# Side-chain replacements in a minibinder against a Hint domain protein

The starting design was a minibinder of 91 residues that had no reliable predicted position on its target, a Hedgehog/Intein (Hint) domain-containing protein from *Pseudooceanicola marinus*. All structures and binding effects described here were computed, and none was measured.

Target sequence, possibly a single domain of the protein: MHPEYAKSYPARNSSGARHAAVIPSDSTDLPVRPRALYVGTGGDLALRDAAGVVAIRRNVAAGTEIAFEAVRVMATGTTASDILAIW

Starting binder: GLGVRNGPNQTVYTKRGPREIRRRLSPELRDAVEHHADTGSRRALARARRLARQQGVPADHVIVAIADFADEPPSPERRERARRRRAAAAQ

Backbone model:
Amino acid sequence: MHPEYAKSYPARNSSGARHAAVIPSDSTDLPVRPRALYVGTGGDLALRDAAGVVAIRRNVAAGTEIAFEAVRVMATGTTASDILAIW
Amino acid sequence: GLGVRNGPNQTVYTKRGPREIRRRLSPELRDAVEHHADTGSRRALARARRLARQQGVPADHVIVAIADFADEPPSPERRERARRRRAAAAQ
Repeated sequence: MHPEYAKSYPARNSSGARHAAVIPSDSTDLPVRPRALYVGTGGDLALRDAAGVVAIRRNVAAGTEIAFEAVRVMATGTTASDILAIW
Repeated sequence: GLGVRNGPNQTVYTKRGPREIRRRLSPELRDAVEHHADTGSRRALARARRLARQQGVPADHVIVAIADFADEPPSPERRERARRRRAAAAQ
């Protein structure tokens, strides 16, 4: 198969490109803007976006992937854990 | 809208909502929220949550107000309060 295959697979909207553990913080933004978050252990998830909109998502199930470009995962209000930022 | 509820498991606030939510807090509650936002004090957060419960203020409003304080560059007066609060906690 040609390099065309390789170019097609690691597209920017691919879930497998990059990821990192999230350390929730009330004051510090994520080091990179994710395209999604993965929640390993369920609970509430308090998120802030680039426009300053805050959403508190309650009872997020373990194993949920959230397609959301969060700027910050708030420490206060987040009881979910084992969170990965994916980009 | 401000503080739009999407159902029992979700609440979404607009970008204008955090500042308005912060402004509507009682002076005592707003002070406790500022205290936590500036210093990380868990006692201040517990006090803020207690006040919110007593005043019928949704718990989510505390979270949103913390975010708004954290995003705002503090005035000289707010920085001085934060310094005094840290010094008091060290005693």

Each round applied replacements to the incumbent, the best design up to that point, and was judged against it.

## Round 1: Asp60Glu and Ile63Arg

With Asp60Glu and Ile63Arg, both in binder helix 4, the design was inferior by the score. One replacement lengthened an acidic side chain, and the other put a charge in place of a hydrophobic group. Neither design docked convincingly, so no contact could explain the difference.

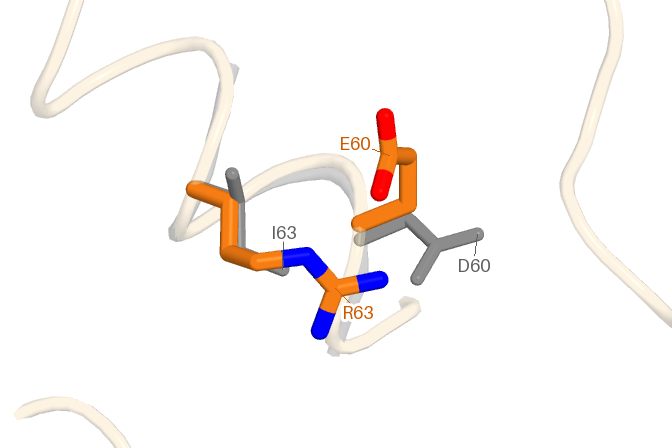
Asp60Glu and Ile63Arg, with the old binder laid onto the new pose and old side chains in gray, new ones in orange and no target residue (otherwise blue) near enough to draw. Dashes in these pictures mark polar contacts in a single prediction; the description keeps to bonds found in a majority of the models.

## Round 2: Tyr13Gln and Asp60Lys

Tyr13Gln and Asp60Lys were together expected to hurt binding. Binder strand 2 lost an aromatic ring and helix 4 had a charge reversed, while the binder's placement remained uncertain.

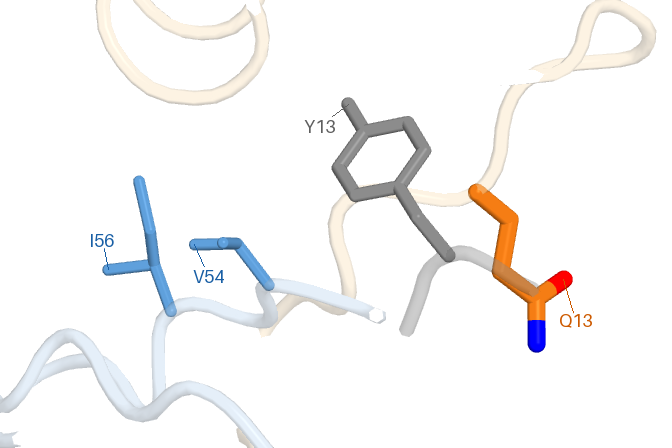
Tyr13Gln with target residues Val54 and Ile56.

## Round 3: Val12Ala and Lys15Arg

The pairing of Val12Ala with Lys15Arg also scored below the incumbent. It trimmed a side chain in binder strand 2 and kept the positive charge in helix 1, but gave no dependable pose to interpret.

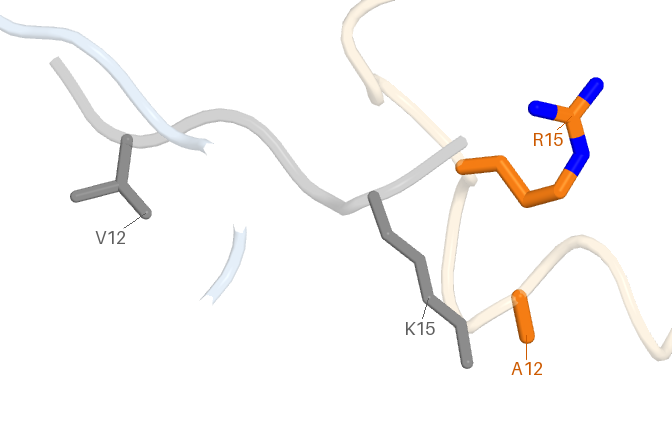
Val12Ala and Lys15Arg, with the old binder laid onto the new pose and no target residue within drawing range.

## Round 4: Asn9Pro and Asp71Thr

Asn9Pro and Asp71Thr gave a design inferior by the score. Proline removed a backbone hydrogen-bond donor from a binder loop, and threonine removed a negative charge from helix 4. With the docking unresolved, neither could be blamed.

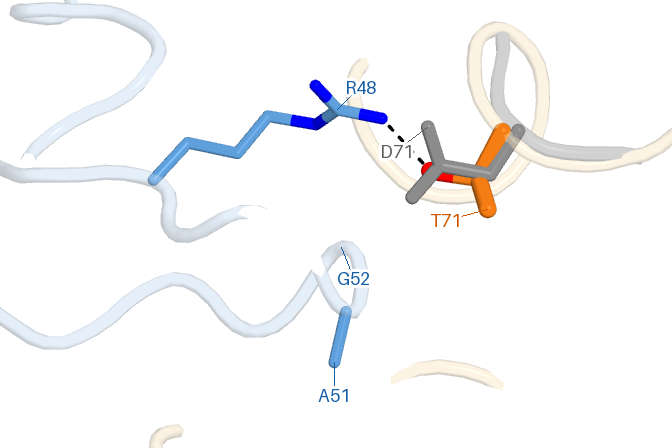
Asp71Thr with target Arg48, Ala51 and Gly52, the old binder laid onto the new pose.

## Round 5: Pro8Glu and Asp60Ser

Combining Pro8Glu with Asp60Ser was expected to hurt. The binder gained a flexible, acidic loop residue and lost an acid from helix 4, without settling on the target.

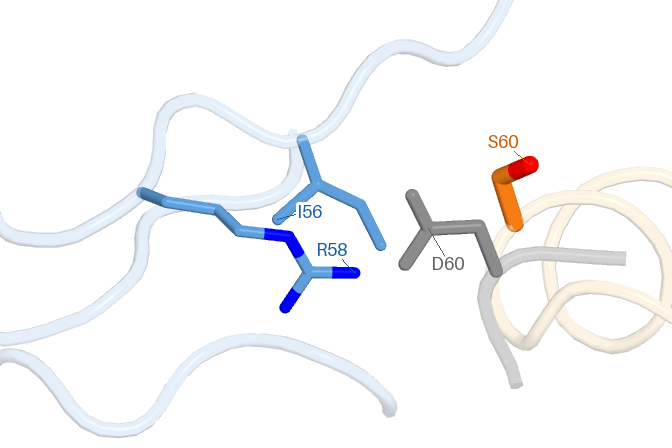
Asp60Ser with target Ile56 and Arg58.

## Round 6: Tyr13Asp and Val64Tyr

After Tyr13Asp and Val64Tyr, the design again fell behind the incumbent. An aromatic ring left binder strand 2 and another appeared in helix 4, but the pose was too uncertain to show why this mattered.

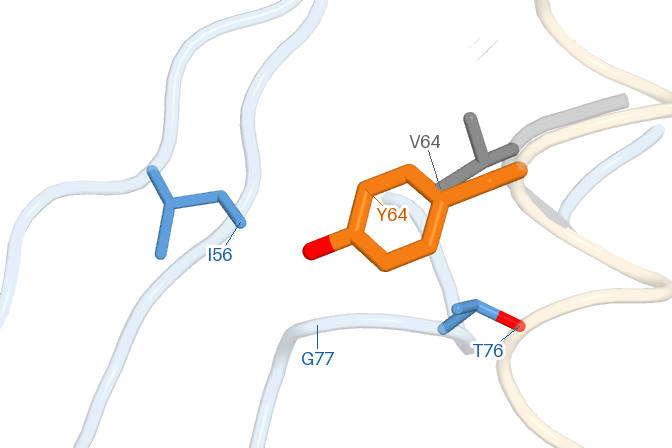
Val64Tyr with target Ile56, Thr76 and Gly77, the old binder laid onto the new pose.

## Round 7: Pro8Val and Leu45Gln

Pro8Val and Leu45Gln made the design inferior by the score. They relaxed a backbone constraint in a binder loop and made a position in helix 3 polar. No trustworthy interface emerged.

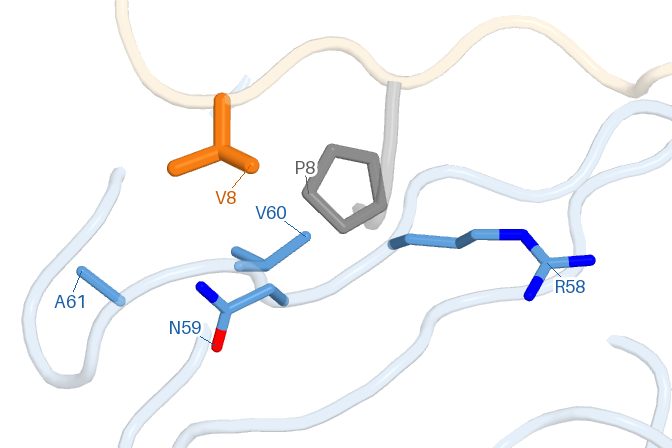
Pro8Val with target Arg58, Asn59, Val60 and Ala61, the old binder laid onto the new pose.

## Round 8: Val12Tyr and Tyr13His

The adjacent replacements Val12Tyr and Tyr13His were expected to hurt binding. Binder strand 2 now carried neighboring aromatic rings, yet the complex remained ill defined, and the starting design was still the incumbent.

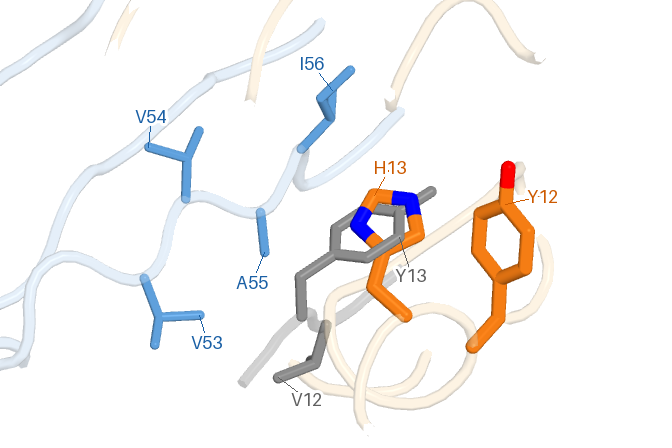
Val12Tyr and Tyr13His with target Val53, Val54, Ala55 and Ile56.

## Round 9: Gln10Glu and His36Tyr

With Gln10Glu and His36Tyr, the modelled interface improved greatly, and the binder took up a defined position. Glu10, in binder strand 2, lay against target Arg57 and formed a salt bridge with it. Tyr36, in helix 2, rested on target Asp26 and hydrogen-bonded to both Asp26 and Thr76.

An acid complements arginine, and tyrosine reaches farther than histidine, with a hydroxyl that can donate and accept hydrogen bonds. Anchoring separate parts of the binder may have fixed its orientation, although the round could not apportion the credit. Both replacements were carried forward in the new incumbent.

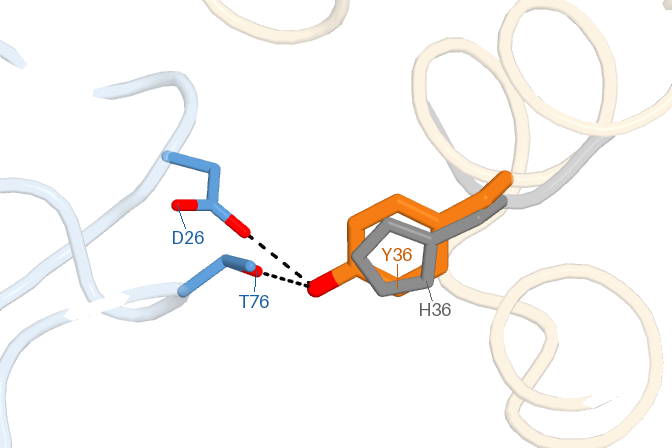
His36Tyr with target Asp26 and Thr76.

## Round 10: Glu20Arg and Ala70Leu

Glu20Arg and Ala70Leu left the score essentially unchanged. Binder position 20, in helix 1, made no lasting target contact with either side chain. In helix 4, Ala70 had only grazed target Asp26, Ser27 and Arg72, whereas Leu70 packed against Asp26 and Ser27.

Elsewhere, binder Tyr13 gained contact with target Ile56, and binder Arg5 no longer lay near the similarly charged target Arg58. These apparent gains brought no net benefit, perhaps partly because leucine gains little against polar residues. The incumbent stood.

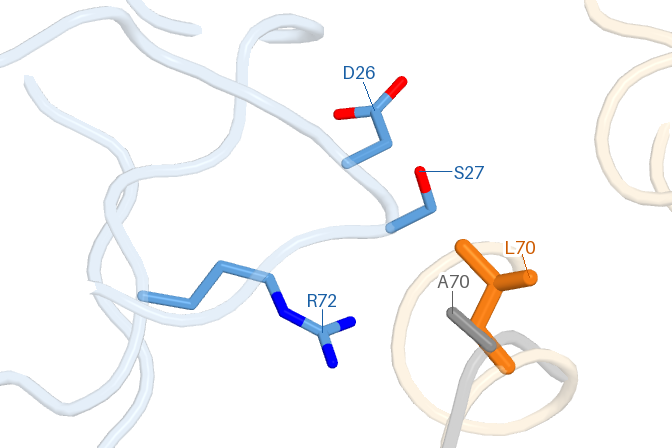
Ala70Leu with target Asp26, Ser27 and Arg72.

## Round 11: Asn6Leu and Pro18Ile

Asn6Leu and Pro18Ile produced a design far superior by the score. Binder position 6, in strand 1, had no persistent target contact before or after. In helix 1, Pro18 had only brushed target Gly52 and Val54, but Ile18 packed against Val54, a good match of branched hydrocarbon side chains.

Binder Val12 and Tyr13 also came to rest on target Ala55 and Ile56, respectively, and binder Arg5 ceased to crowd target Arg58. Less favorably, binder Lys15 approached the positive target Arg48, and binder Asp71 lost its packing against that arginine. Tighter hydrophobic contact along the target strand plausibly explained the gain, though an indirect contribution from Leu6 could not be excluded. The design became the incumbent, retaining both replacements.

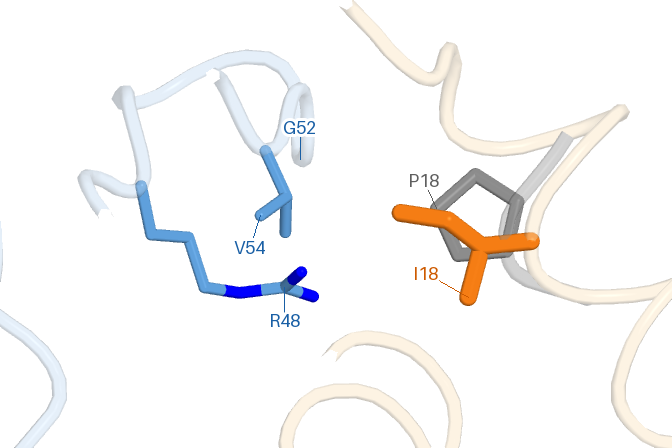
Pro18Ile with target Arg48, Gly52 and Val54.

## Round 12: Asn9Ser and Asp60His

Under Asn9Ser and Asp60His, the modelled interface deteriorated. Serine in the binder loop preserved both the backbone hydrogen bond and the packing that Asn9 had made with target Arg58. His60 still touched target Ile56, as Asp60 had, but the salt bridge to Arg58 was gone. Histidine cannot supply a carboxylate's negative charge, so this lost pairing was the likelier cause. Neither replacement was kept.

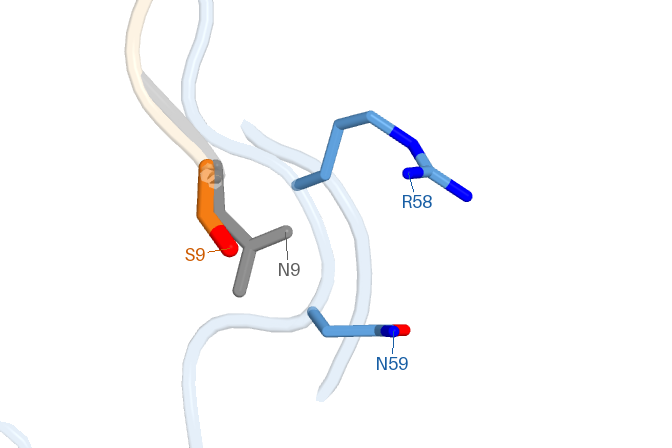
Asn9Ser with target Arg58 and Asn59.

## Round 13: Tyr36Lys and Ala67Leu

Tyr36Lys and Ala67Leu were expected to hurt binding severely, and were discarded. Lys36 only skimmed target Asp26 and Thr76, giving up the tyrosine's hydrogen bonds to both. Leu67, in binder helix 4, kept the alanine's contacts with target Arg48 and Met74 and added Val54. Binder Leu45 reached target Thr76, while binder Lys15 left target Gly52.

A flexible amine was apparently a poor substitute for a hydroxyl held on a rigid ring, even beside an acid. The bulkier Leu67 may also have disturbed a close fit.

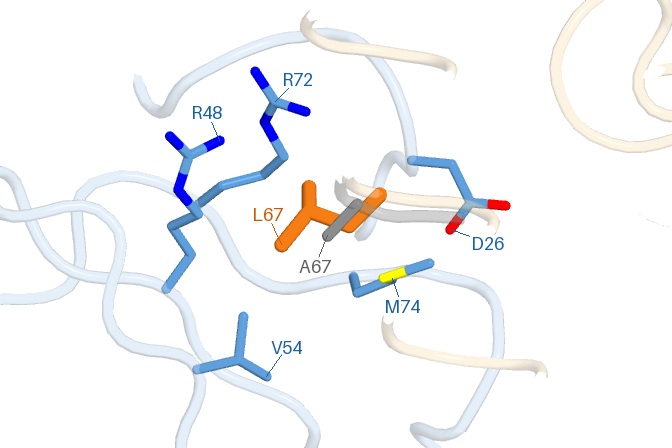
Ala67Leu with target Asp26, Arg48, Val54, Arg72 and Met74.

## Round 14: Asp60Met and Val64Leu

The design carrying Asp60Met and Val64Leu was far inferior by the score and was not adopted. Met60 held no stable target contact, forfeiting both the salt bridge to Arg58 and the packing against Ile56. Leu64 met target Val54 as valine had.

Along the same helix, binder Ile63 lost target Ile56 and binder Ala67 lost target Arg48. Binder Asp71 regained packing on Arg48, and binder Lys15 no longer lay near that residue. The pattern suggested that helix 4 had shifted, through loss of its charged anchor, extra bulk at position 64, or both.

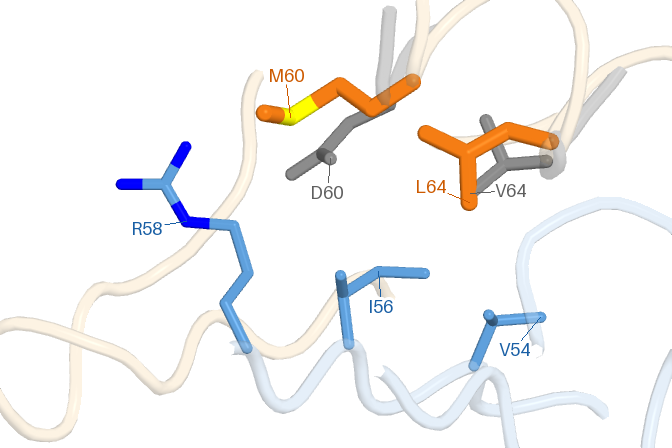
Asp60Met and Val64Leu with target Val54, Ile56 and Arg58.

## Round 15: Thr11Val and Ile18Asn

When Thr11Val was combined with Ile18Asn, the modelled interface deteriorated sharply. Val11 maintained the threonine's backbone hydrogen bond from binder strand 2 to target Ile56. Asn18 gave up packing against target Val54 and instead hydrogen-bonded to the backbone of Gly52.

Binder Tyr36 added packing on target Asp26, and the like-charge approach of binder Lys15 to target Arg48 disappeared, but neither compensated. As in round 11, hydrophobic cover for Val54 seemed important, although position 18 was never varied alone. The incumbent was retained.

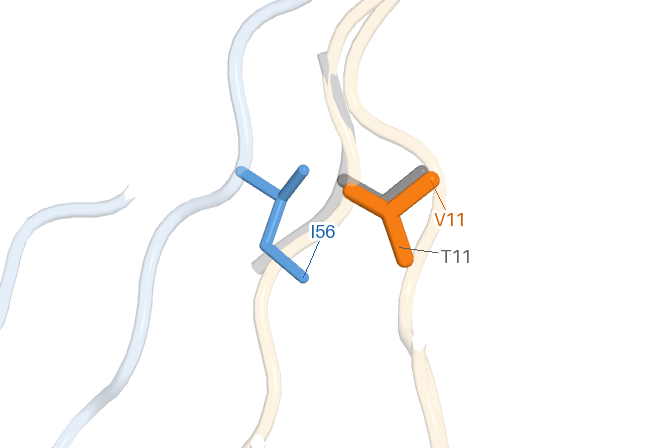
Thr11Val with target Ile56.

## Round 16: Glu10Gln and Ala70Val

Glu10Gln and Ala70Val were expected neither to help nor to hurt appreciably, so the incumbent remained. Its Glu10 packed against target Arg57 without the salt bridge seen in round 9, and glutamine packed there too. Val70, like alanine, made only marginal contact with target Asp26, Ser27 and Arg72. Binder Tyr36 lost its hydrogen bond to target Thr76 but gained packing on Asp26.

A negative charge at binder position 10 therefore seemed dispensable in this background. That pointed indirectly to Tyr36 as the larger contributor in round 9.

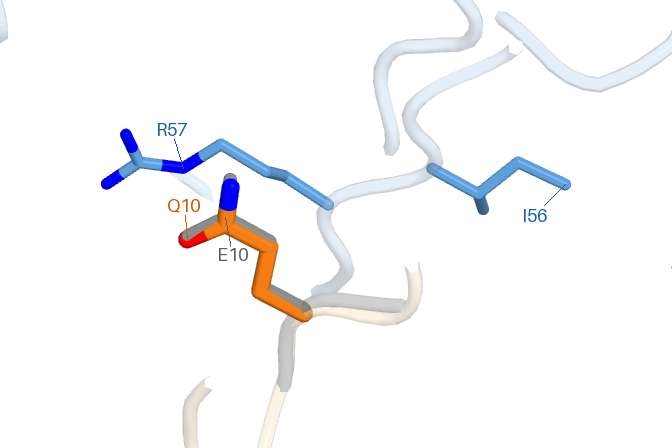
Glu10Gln with target Ile56 and Arg57.

## Round 17: Asn9Tyr and Tyr13Ala

Asn9Tyr and Tyr13Ala gave a design far inferior by the score. Both binder positions kept their backbone hydrogen bonds, to target Arg58 and Val54 respectively. However, Tyr9 lost the packing against Arg58, and Ala13 no longer covered target Ile56. Binder Val12 also lost target Ala55, while binder Ile63 gained target Met74. Backbone pairing apparently needed side-chain packing to support it, though the cost could not be divided between the replacements.

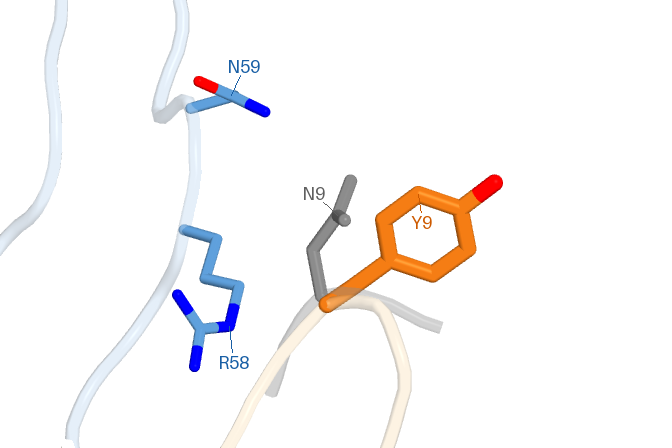
Asn9Tyr with target Arg58 and Asn59.

## The final design

The best design overall came from round 11 and carried Asn6Leu, Gln10Glu, Pro18Ile and His36Tyr. It was far superior to the start by the score, and its interface was predicted with confidence.

Final binder: GLGVRLGPNETVYTKRGIREIRRRLSPELRDAVEHYADTGSRRALARARRLARQQGVPADHVIVAIADFADEPPSPERRERARRRRAAAAQ

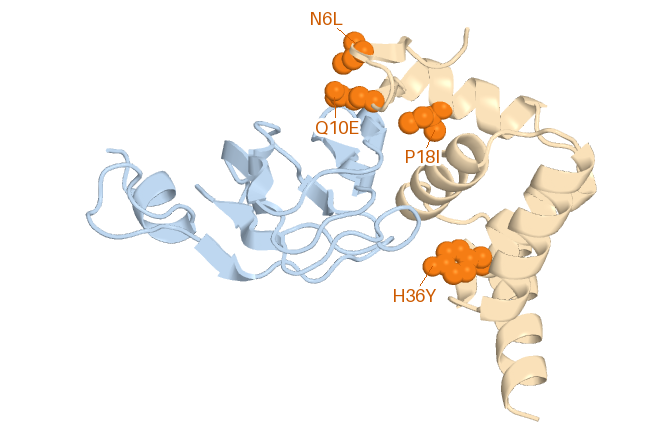
The whole final complex, with the target in pale blue, the binder in pale orange and side chains that differ from the start as orange spheres.

## What the target wants from a binder

The predictions favored a binder strand paired with the target's Val54 to Arg58 segment. Binder Asn9, Thr11 and Tyr13 made backbone hydrogen bonds to target Arg58, Ile56 and Val54, respectively. Hydrophobic side chains accompanied this pairing: binder Ile18 and Val64 on target Val54, Val12 on Ala55, and Tyr13 and Ile63 on Ile56. Binder Ile66 and the small Ala67 extended the packing to target Met74.

Around this core, the models favored acids facing arginines, with binder Asp60 paired to target Arg58 and binder Asp71 to target Arg48 and Arg72. They also favored tyrosine at binder position 36, linking target Asp26 and Thr76. Glutamate or glutamine served at binder position 10, and enlarging Ala70 brought no evident benefit.

Since replacements always came in pairs, the cautions remain inferences. The predictions argued against removing the charge at binder position 60, making position 18 polar, losing the tyrosines at 13 or 36, and adding bulk at 64 or 67. An added contact or hydrogen bond did not by itself make a better modelled interface.